# Single mutations in a minibinder against a Caldalkalibacillus DUF3906 protein

The target is a DUF3906 domain-containing protein from Caldalkalibacillus, possibly represented here by just one domain. Its site consists of a strand open to backbone pairing, the preceding loop, and a neighbouring helix bearing aromatic and acidic side chains.

Target sequence: MKMSADFYLYRLELTVNGQPVEVVVAARSHEQAFAIAEVEVEKSCLQLPQIEEMAIVEKKRIGRGSGFVVTGRL

Starting 78-residue minibinder: GPIEMELVSYRVGEREMVVSLNAREPGSRRIRRIDFRLSLENGLLRLKAKATAREIRGAMPYLKEVARRDAPVLRRYL

The predicted pose of the binder on its target:
């Protein structure tokens, strides 16, 4: 299915106004993940952001619980 | 309001496609030509374009239609 009954945690790496931005969203599909990430980026910027790239880099079913390590030296 | 879009051309590969659209703000005479490159790597989508969120939202129906017509692999993800 293009949109699942289940929610997934998606981790996205974006380039916004030439800067790397990481966004984590809960969504039911790749398309929905893009849409939510776009909204969150708009809300976070003082001026209209230029989005140069959006890459889904991880996806995990939420199930009983899920999470990502978000950037850092491990 | 939604961005007005017109399909200019597209190119489809096995795991990628590029869709070229003309984008115009409602009521504006200015047109921006934007290429939207969608690719699939390890079952995960990547979208490359220089566009605002509104322009990407306006493009999505065109990306879905191109994928439906000619990109069976990418279609599964849109």
């Amino acid at each position: 299915m293009k949109m699942s009954a289940d929610f997934y945690l998606y981790r996205l790496e974006l380039t916004v106004n030439g800067q790397p931005v990481e966004v984590v969203v809960a969504a039911r599909s790749h398309e929905q993940a893009f849409a939510i990430a776009e909204v969150e980026v708009e809300k976070s910027c003082l001026q209209l952001p230029q989005i140069e790239e959006m890459a889904i880099v991880e996806k995990k079913r939420i199930g009983r619980g899920s999470g990502f390590v978000v950037t850092g030296r491990l | 309001g939604p961005i007005e879009m017109e399909l200019v051309s597209y190119r489809v590969g096995e795991r990628e496609m590029v869709v070229s659209l003309n984008a115009r703000e409602p009521g504006s005479r200015r047109i921006r030509r934007i290429d939207f490159r969608l690719s699939l790597e390890n079952g995960l989508l990547r979208l490359k374009a220089k566009a605002t969120a509104r322009e990407i939202r306006g493009a999505m129906p065109y990306l879905k239609e191109v994928a439906r017509r000619d990109a069976p692999v990418l279609r599964r993800y849109l």

The binder's fourth strand and the following loop hydrogen-bond to the target backbone between I51 and I56, while its first helix faces target E31, E38 and E42. All structures and binding effects described here are computed predictions, not measurements. Each mutant is made from, and compared with, the current lead, initially the starting design.

## R76E

Binder R76, in the second helix, only grazes target K2. R76E is flagged as probably neutral for predicted affinity. The glutamate makes no lasting target contact, which may explain why reversing the charge matters so little. The starting design remains the current lead.

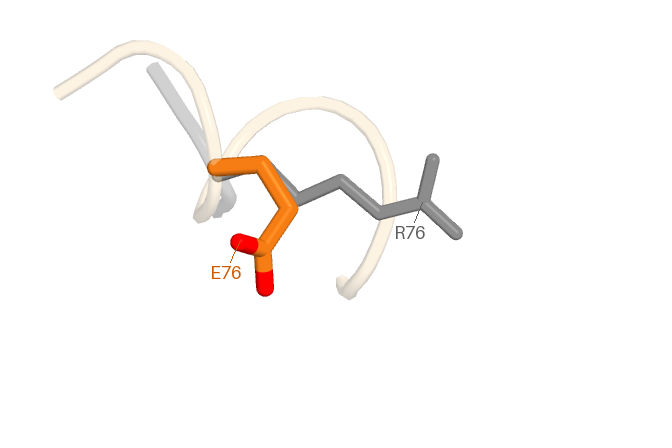
R76E, with the old side chain in gray and the new in orange; target residues, blue in other close-ups, are too distant to appear. Dashes in these pictures mark polar contacts in a single prediction; a bond that most other predictions lack is treated as absent in the text.

## R54Y

In the binder's first helix, R54 makes marginal contact with target E42. The R54Y mutant is expected to keep the affinity of the current lead. Tyrosine hydrogen-bonds to E42 and rests against target L48, but these contacts bring no evident net benefit, and R54 stays.

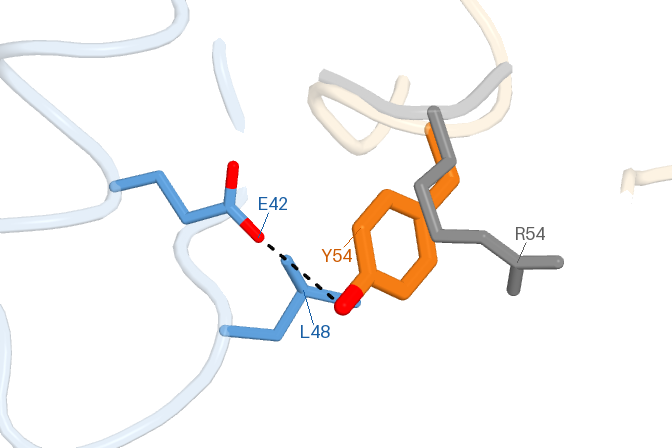
R54Y beside target E42 and L48.

## L78D

The binder's terminal L78 lightly brushes target K2 and E31. With L78D in place, the modelled binder appears to fall far short of the current lead, and the mutation is dropped. Aspartate only skims target S29. Elsewhere, binder M60 moves from target E31 to F34, Y77 meets E31, and R57 gains a salt bridge to E38. Added negative charge near the acidic target helix may unsettle this end of the interface.

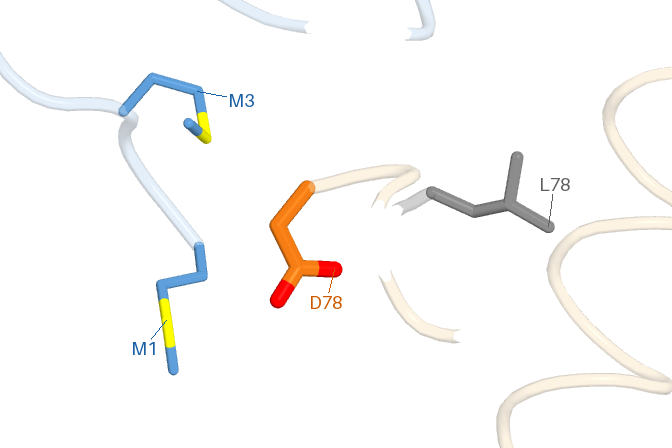
L78D, with the old binder superimposed on the new pose, near target M1 and M3.

## L45M

Binder L45, on the pairing strand, lies against target H30 and F34 and shares a backbone hydrogen bond with target I56. The predicted binding verdict for L45M is no change. Methionine preserves these contacts, suggesting that either hydrophobic side chain suits the aromatic patch. Binder R57 also gains a salt bridge to target E38. L45 is retained.

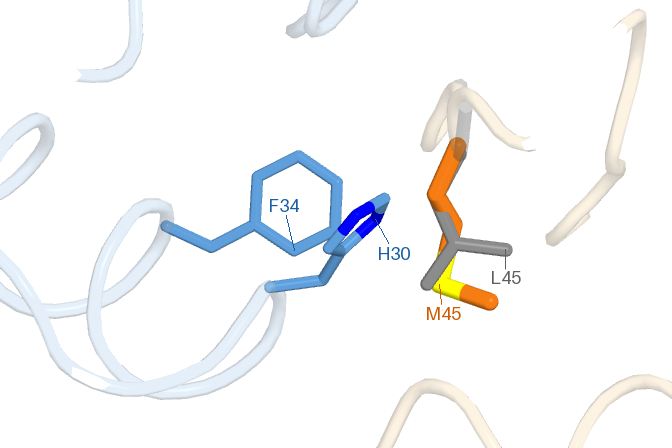
L45M against target H30 and F34.

## A53T

Binder A53, at the start of the first helix, sits against target E42. A53T is flagged for a predicted gain in affinity. Threonine contacts target E38, E42 and I51, hydrogen-bonds to E42, and makes a backbone hydrogen bond with P49. Binder R54 now reaches target L48, although binder I56 loses target M54. Threonine probably suits this mixed surface by offering a hydroxyl to the carboxylate and a methyl to nonpolar neighbours. This mutant becomes the current lead.

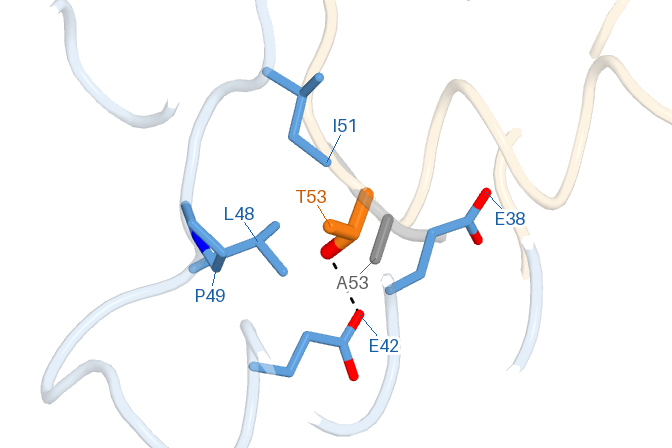
A53T among target E38, E42, L48, P49 and I51.

## A49I

Binder A49, in the loop after the pairing strand, engages target E52 through a backbone hydrogen bond. The A49I mutant is predicted to bind about as well as the current lead. Isoleucine keeps that bond and adds packing against target I51 and E52, apparently too little to matter. It is not carried forward.

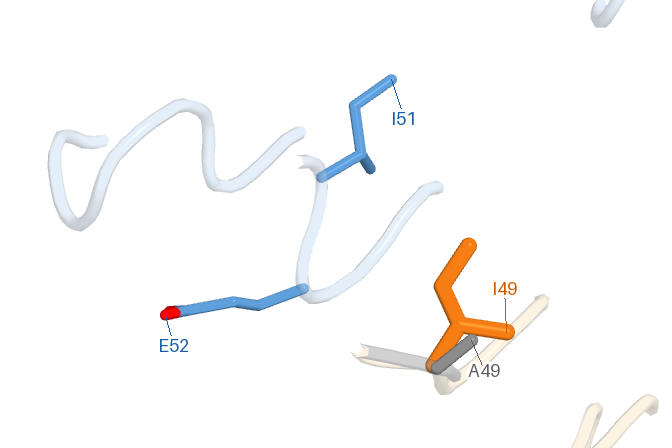
A49I next to target I51 and E52.

## A49M

Methionine now replaces the same binder alanine, whose backbone pairs with target E52. With A49M in place, the binder is predicted to outbind the current lead. Methionine keeps the backbone bond and lies against target I51 and E52. Binder T53 adds packing with target P49, binder I56 regains target M54, and R57 forms a salt bridge with target E38.

Isoleucine reaches the same residues without benefit, so the advantage may come from a flexible, unbranched chain that lets the nearby helix settle. A49M joins A53T in the current lead.

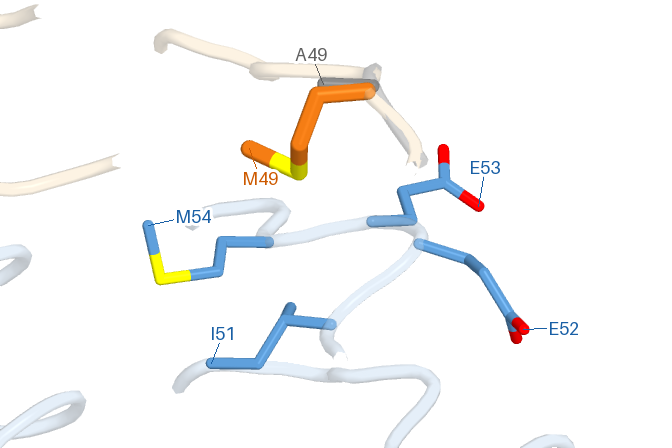
A49M alongside target I51, E52, E53 and M54.

## R46F

On the binder's pairing strand, R46 lies across target E53 and A55 and forms a salt bridge with E53. The computed verdict on R46F is much weaker binding. Phenylalanine keeps only A55, and binder L44 loses target I56, although Y77 gains a backbone bond to target E31. Loss of the charge pair is the likely cause, and R46 stays.

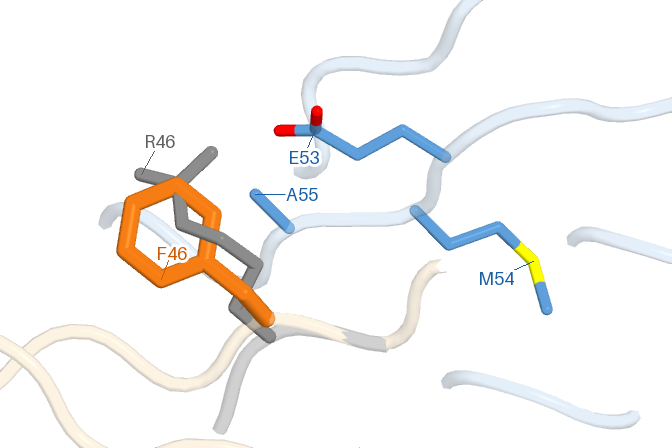
R46F opposite target E53, M54 and A55.

## E25A

Binder E25 occupies a loop with no persistent target contact. E25A registers as a probable neutral change in predicted affinity. Alanine likewise stays clear of the target, and the loss of contact between binder I56 and target M54 has no apparent cost. The current lead is unchanged.

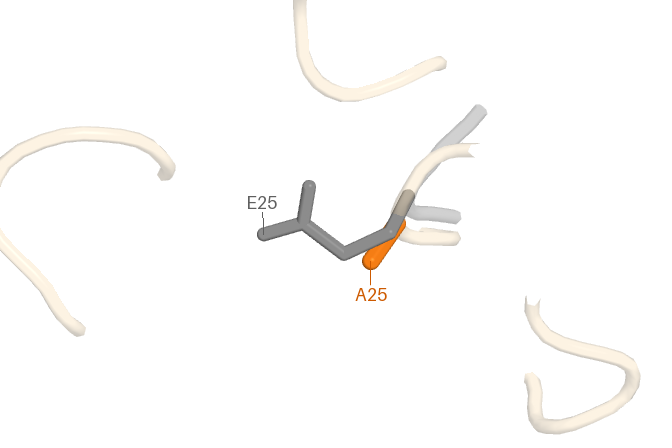
E25A, with no target residue near enough to show.

## R76E on the A49M+A53T background

R76E is now made in the current lead, where binder R76 still only brushes target K2. The mutant is expected to retain about the same affinity. Glutamate also grazes K2 without forming a salt bridge, consistent with a peripheral position. It is not adopted.

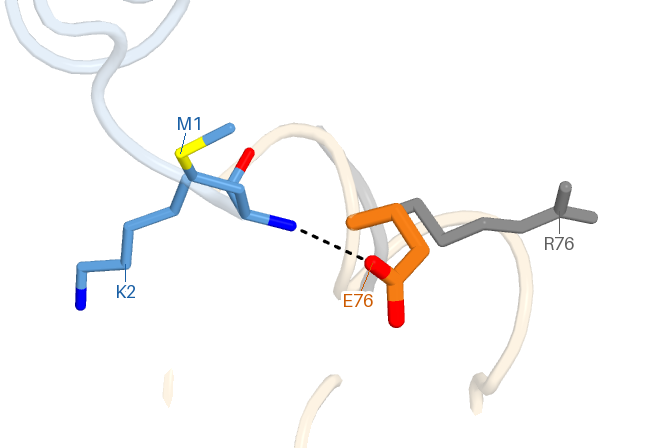
R76E near target M1 and K2.

## M49F

Binder M49 rests on target I51 and E52 and pairs with the E52 backbone. With M49F in place, the binder is predicted to underperform the current lead by a wide margin. Phenylalanine keeps these contacts and adds target M54, while binder K50 meets E52. However, binder T53 loses target I51 and binder I56 loses M54. The rigid ring may crowd the binder helix away from these hydrophobic residues. M49 is kept.

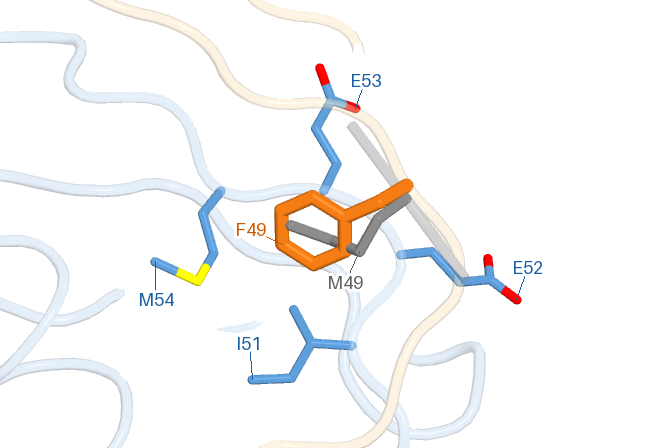
M49F alongside target I51, E52, E53 and M54.

## R46W

Tryptophan replaces binder R46, which contacts target A55 and pairs its charge with E53. The verdict for R46W is a large drop in predicted binding. Tryptophan touches both residues but cannot form the salt bridge. As with R46F, binder L44 loses target I56 and Y77 gains a backbone bond to target E31. Together, these mutants suggest that aromatic packing cannot replace the positive charge, and arginine remains.

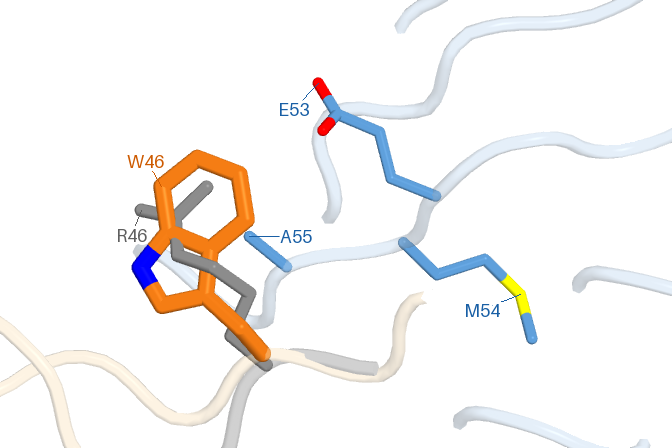
R46W opposite target E53, M54 and A55.

## G43K

Binder G43, just before the pairing strand, has only glancing contact with target H30 in the current lead. G43K is flagged as unlikely to alter computed affinity. Lysine engages H30 no more closely and finds no acidic partner, so its charge probably goes unused. Glycine stays.

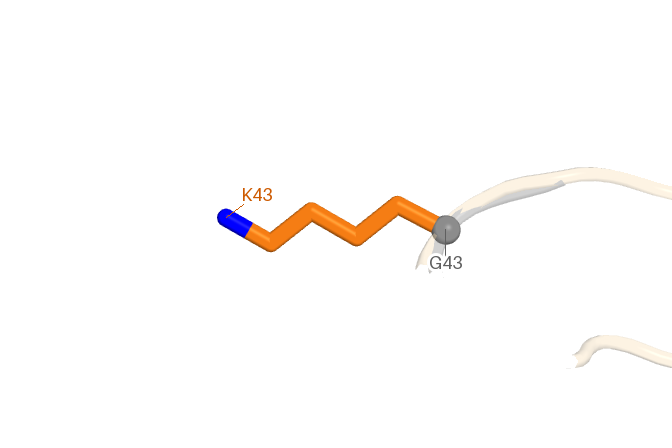
G43K, with no target residue within drawing distance.

## M60F

In the binder's first helix, M60 leans on target E31. The M60F mutant is predicted to hold the affinity of the current lead. Phenylalanine keeps E31 and adds target F34, but binder L47 loses its own contact with F34. The gain and loss may cancel, and the mutation is set aside.

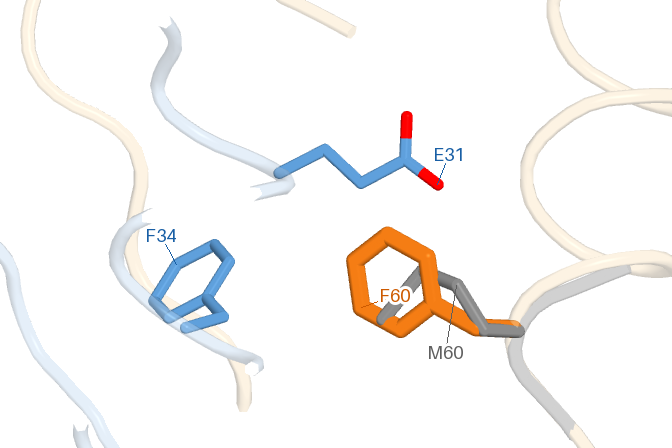
M60F beside target E31 and F34.

## M49D

Aspartate replaces binder M49, which covers target I51 and E52 and bonds to the E52 backbone. With M49D in place, modelled binding appears far weaker than that of the current lead, which keeps M49. The mutant cannot be placed reliably on the target, so its contacts are unknown. A short, charged side chain would plausibly give up the packing against I51 and be repelled by E52 and E53.

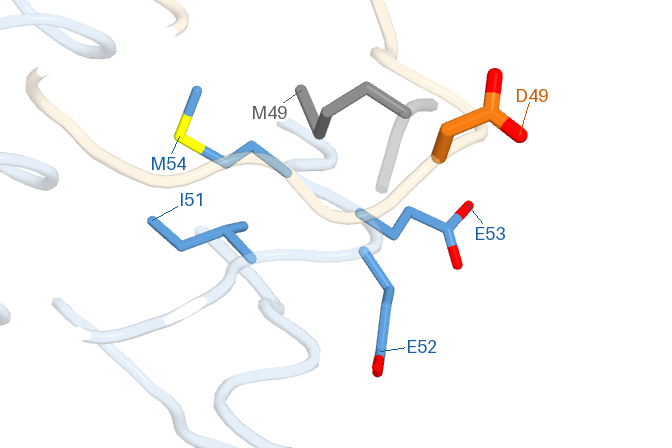
M49D superimposed on the earlier design's pose, with target I51, E52, E53 and M54.

## Y77F

Binder Y77, in the second helix, lies against target H30. The predicted binding verdict for Y77F is steady. Phenylalanine preserves the contact, suggesting that the tyrosine hydroxyl contributes little. Y77 is retained.

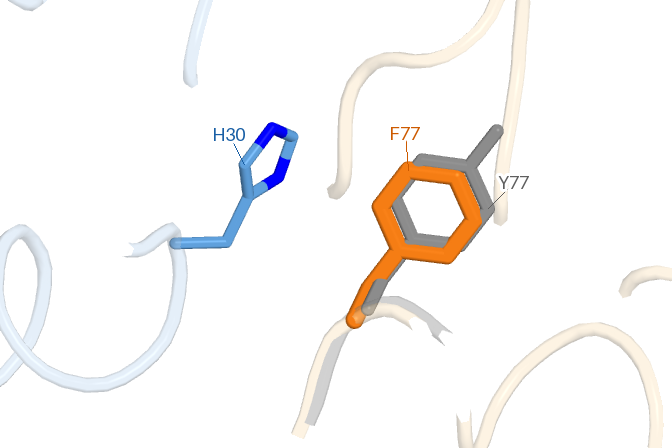
Y77F against target H30.

## A49M+A53T and what the target favours

The best design overall is A49M+A53T, which is predicted to bind far better than the starting design and has a confidently modelled interface.

Final sequence: GPIEMELVSYRVGEREMVVSLNAREPGSRRIRRIDFRLSLENGLLRLKMKATTREIRGAMPYLKEVARRDAPVLRRYL

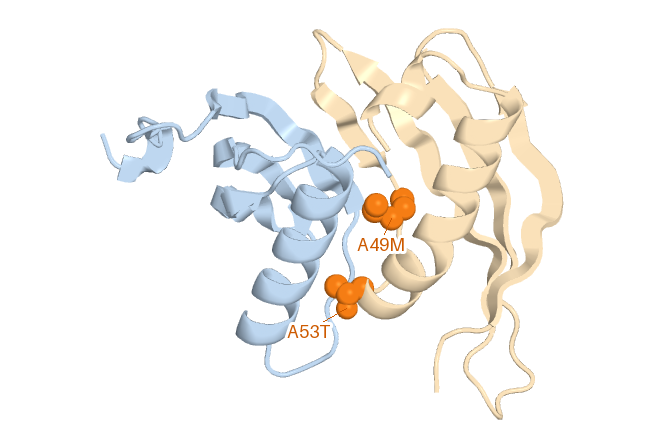
The final complex, with the target in pale blue, the binder in pale orange and the side chains of A49M+A53T as orange spheres.

The predictions favour a binder whose residues 45, 47, 49 and 51 pair with the target backbone. Hydrophobic side chains flank this pairing: binder L44 meets target I56 and V57, L45 and L47 cover target F34, and binder I56 meets target I51 and M54. Positive charges face the target's glutamates, with binder R46 on E53, R57 on E38 and E42, and K64 on E31, although only R46 among these is probed by mutation.

The predicted gains come from threonine at binder position 53, which combines packing with a hydrogen bond to target E42, and flexible methionine at 49, where isoleucine does no better than alanine. Methionine at 45, tyrosine at 54 and phenylalanine at 60 or 77 are tolerated without benefit, as are the peripheral charge changes at 25, 43 and 76. The predictions argue against aromatic residues in place of R46, a bulky ring or an acid at 49, and aspartate in place of the terminal L78.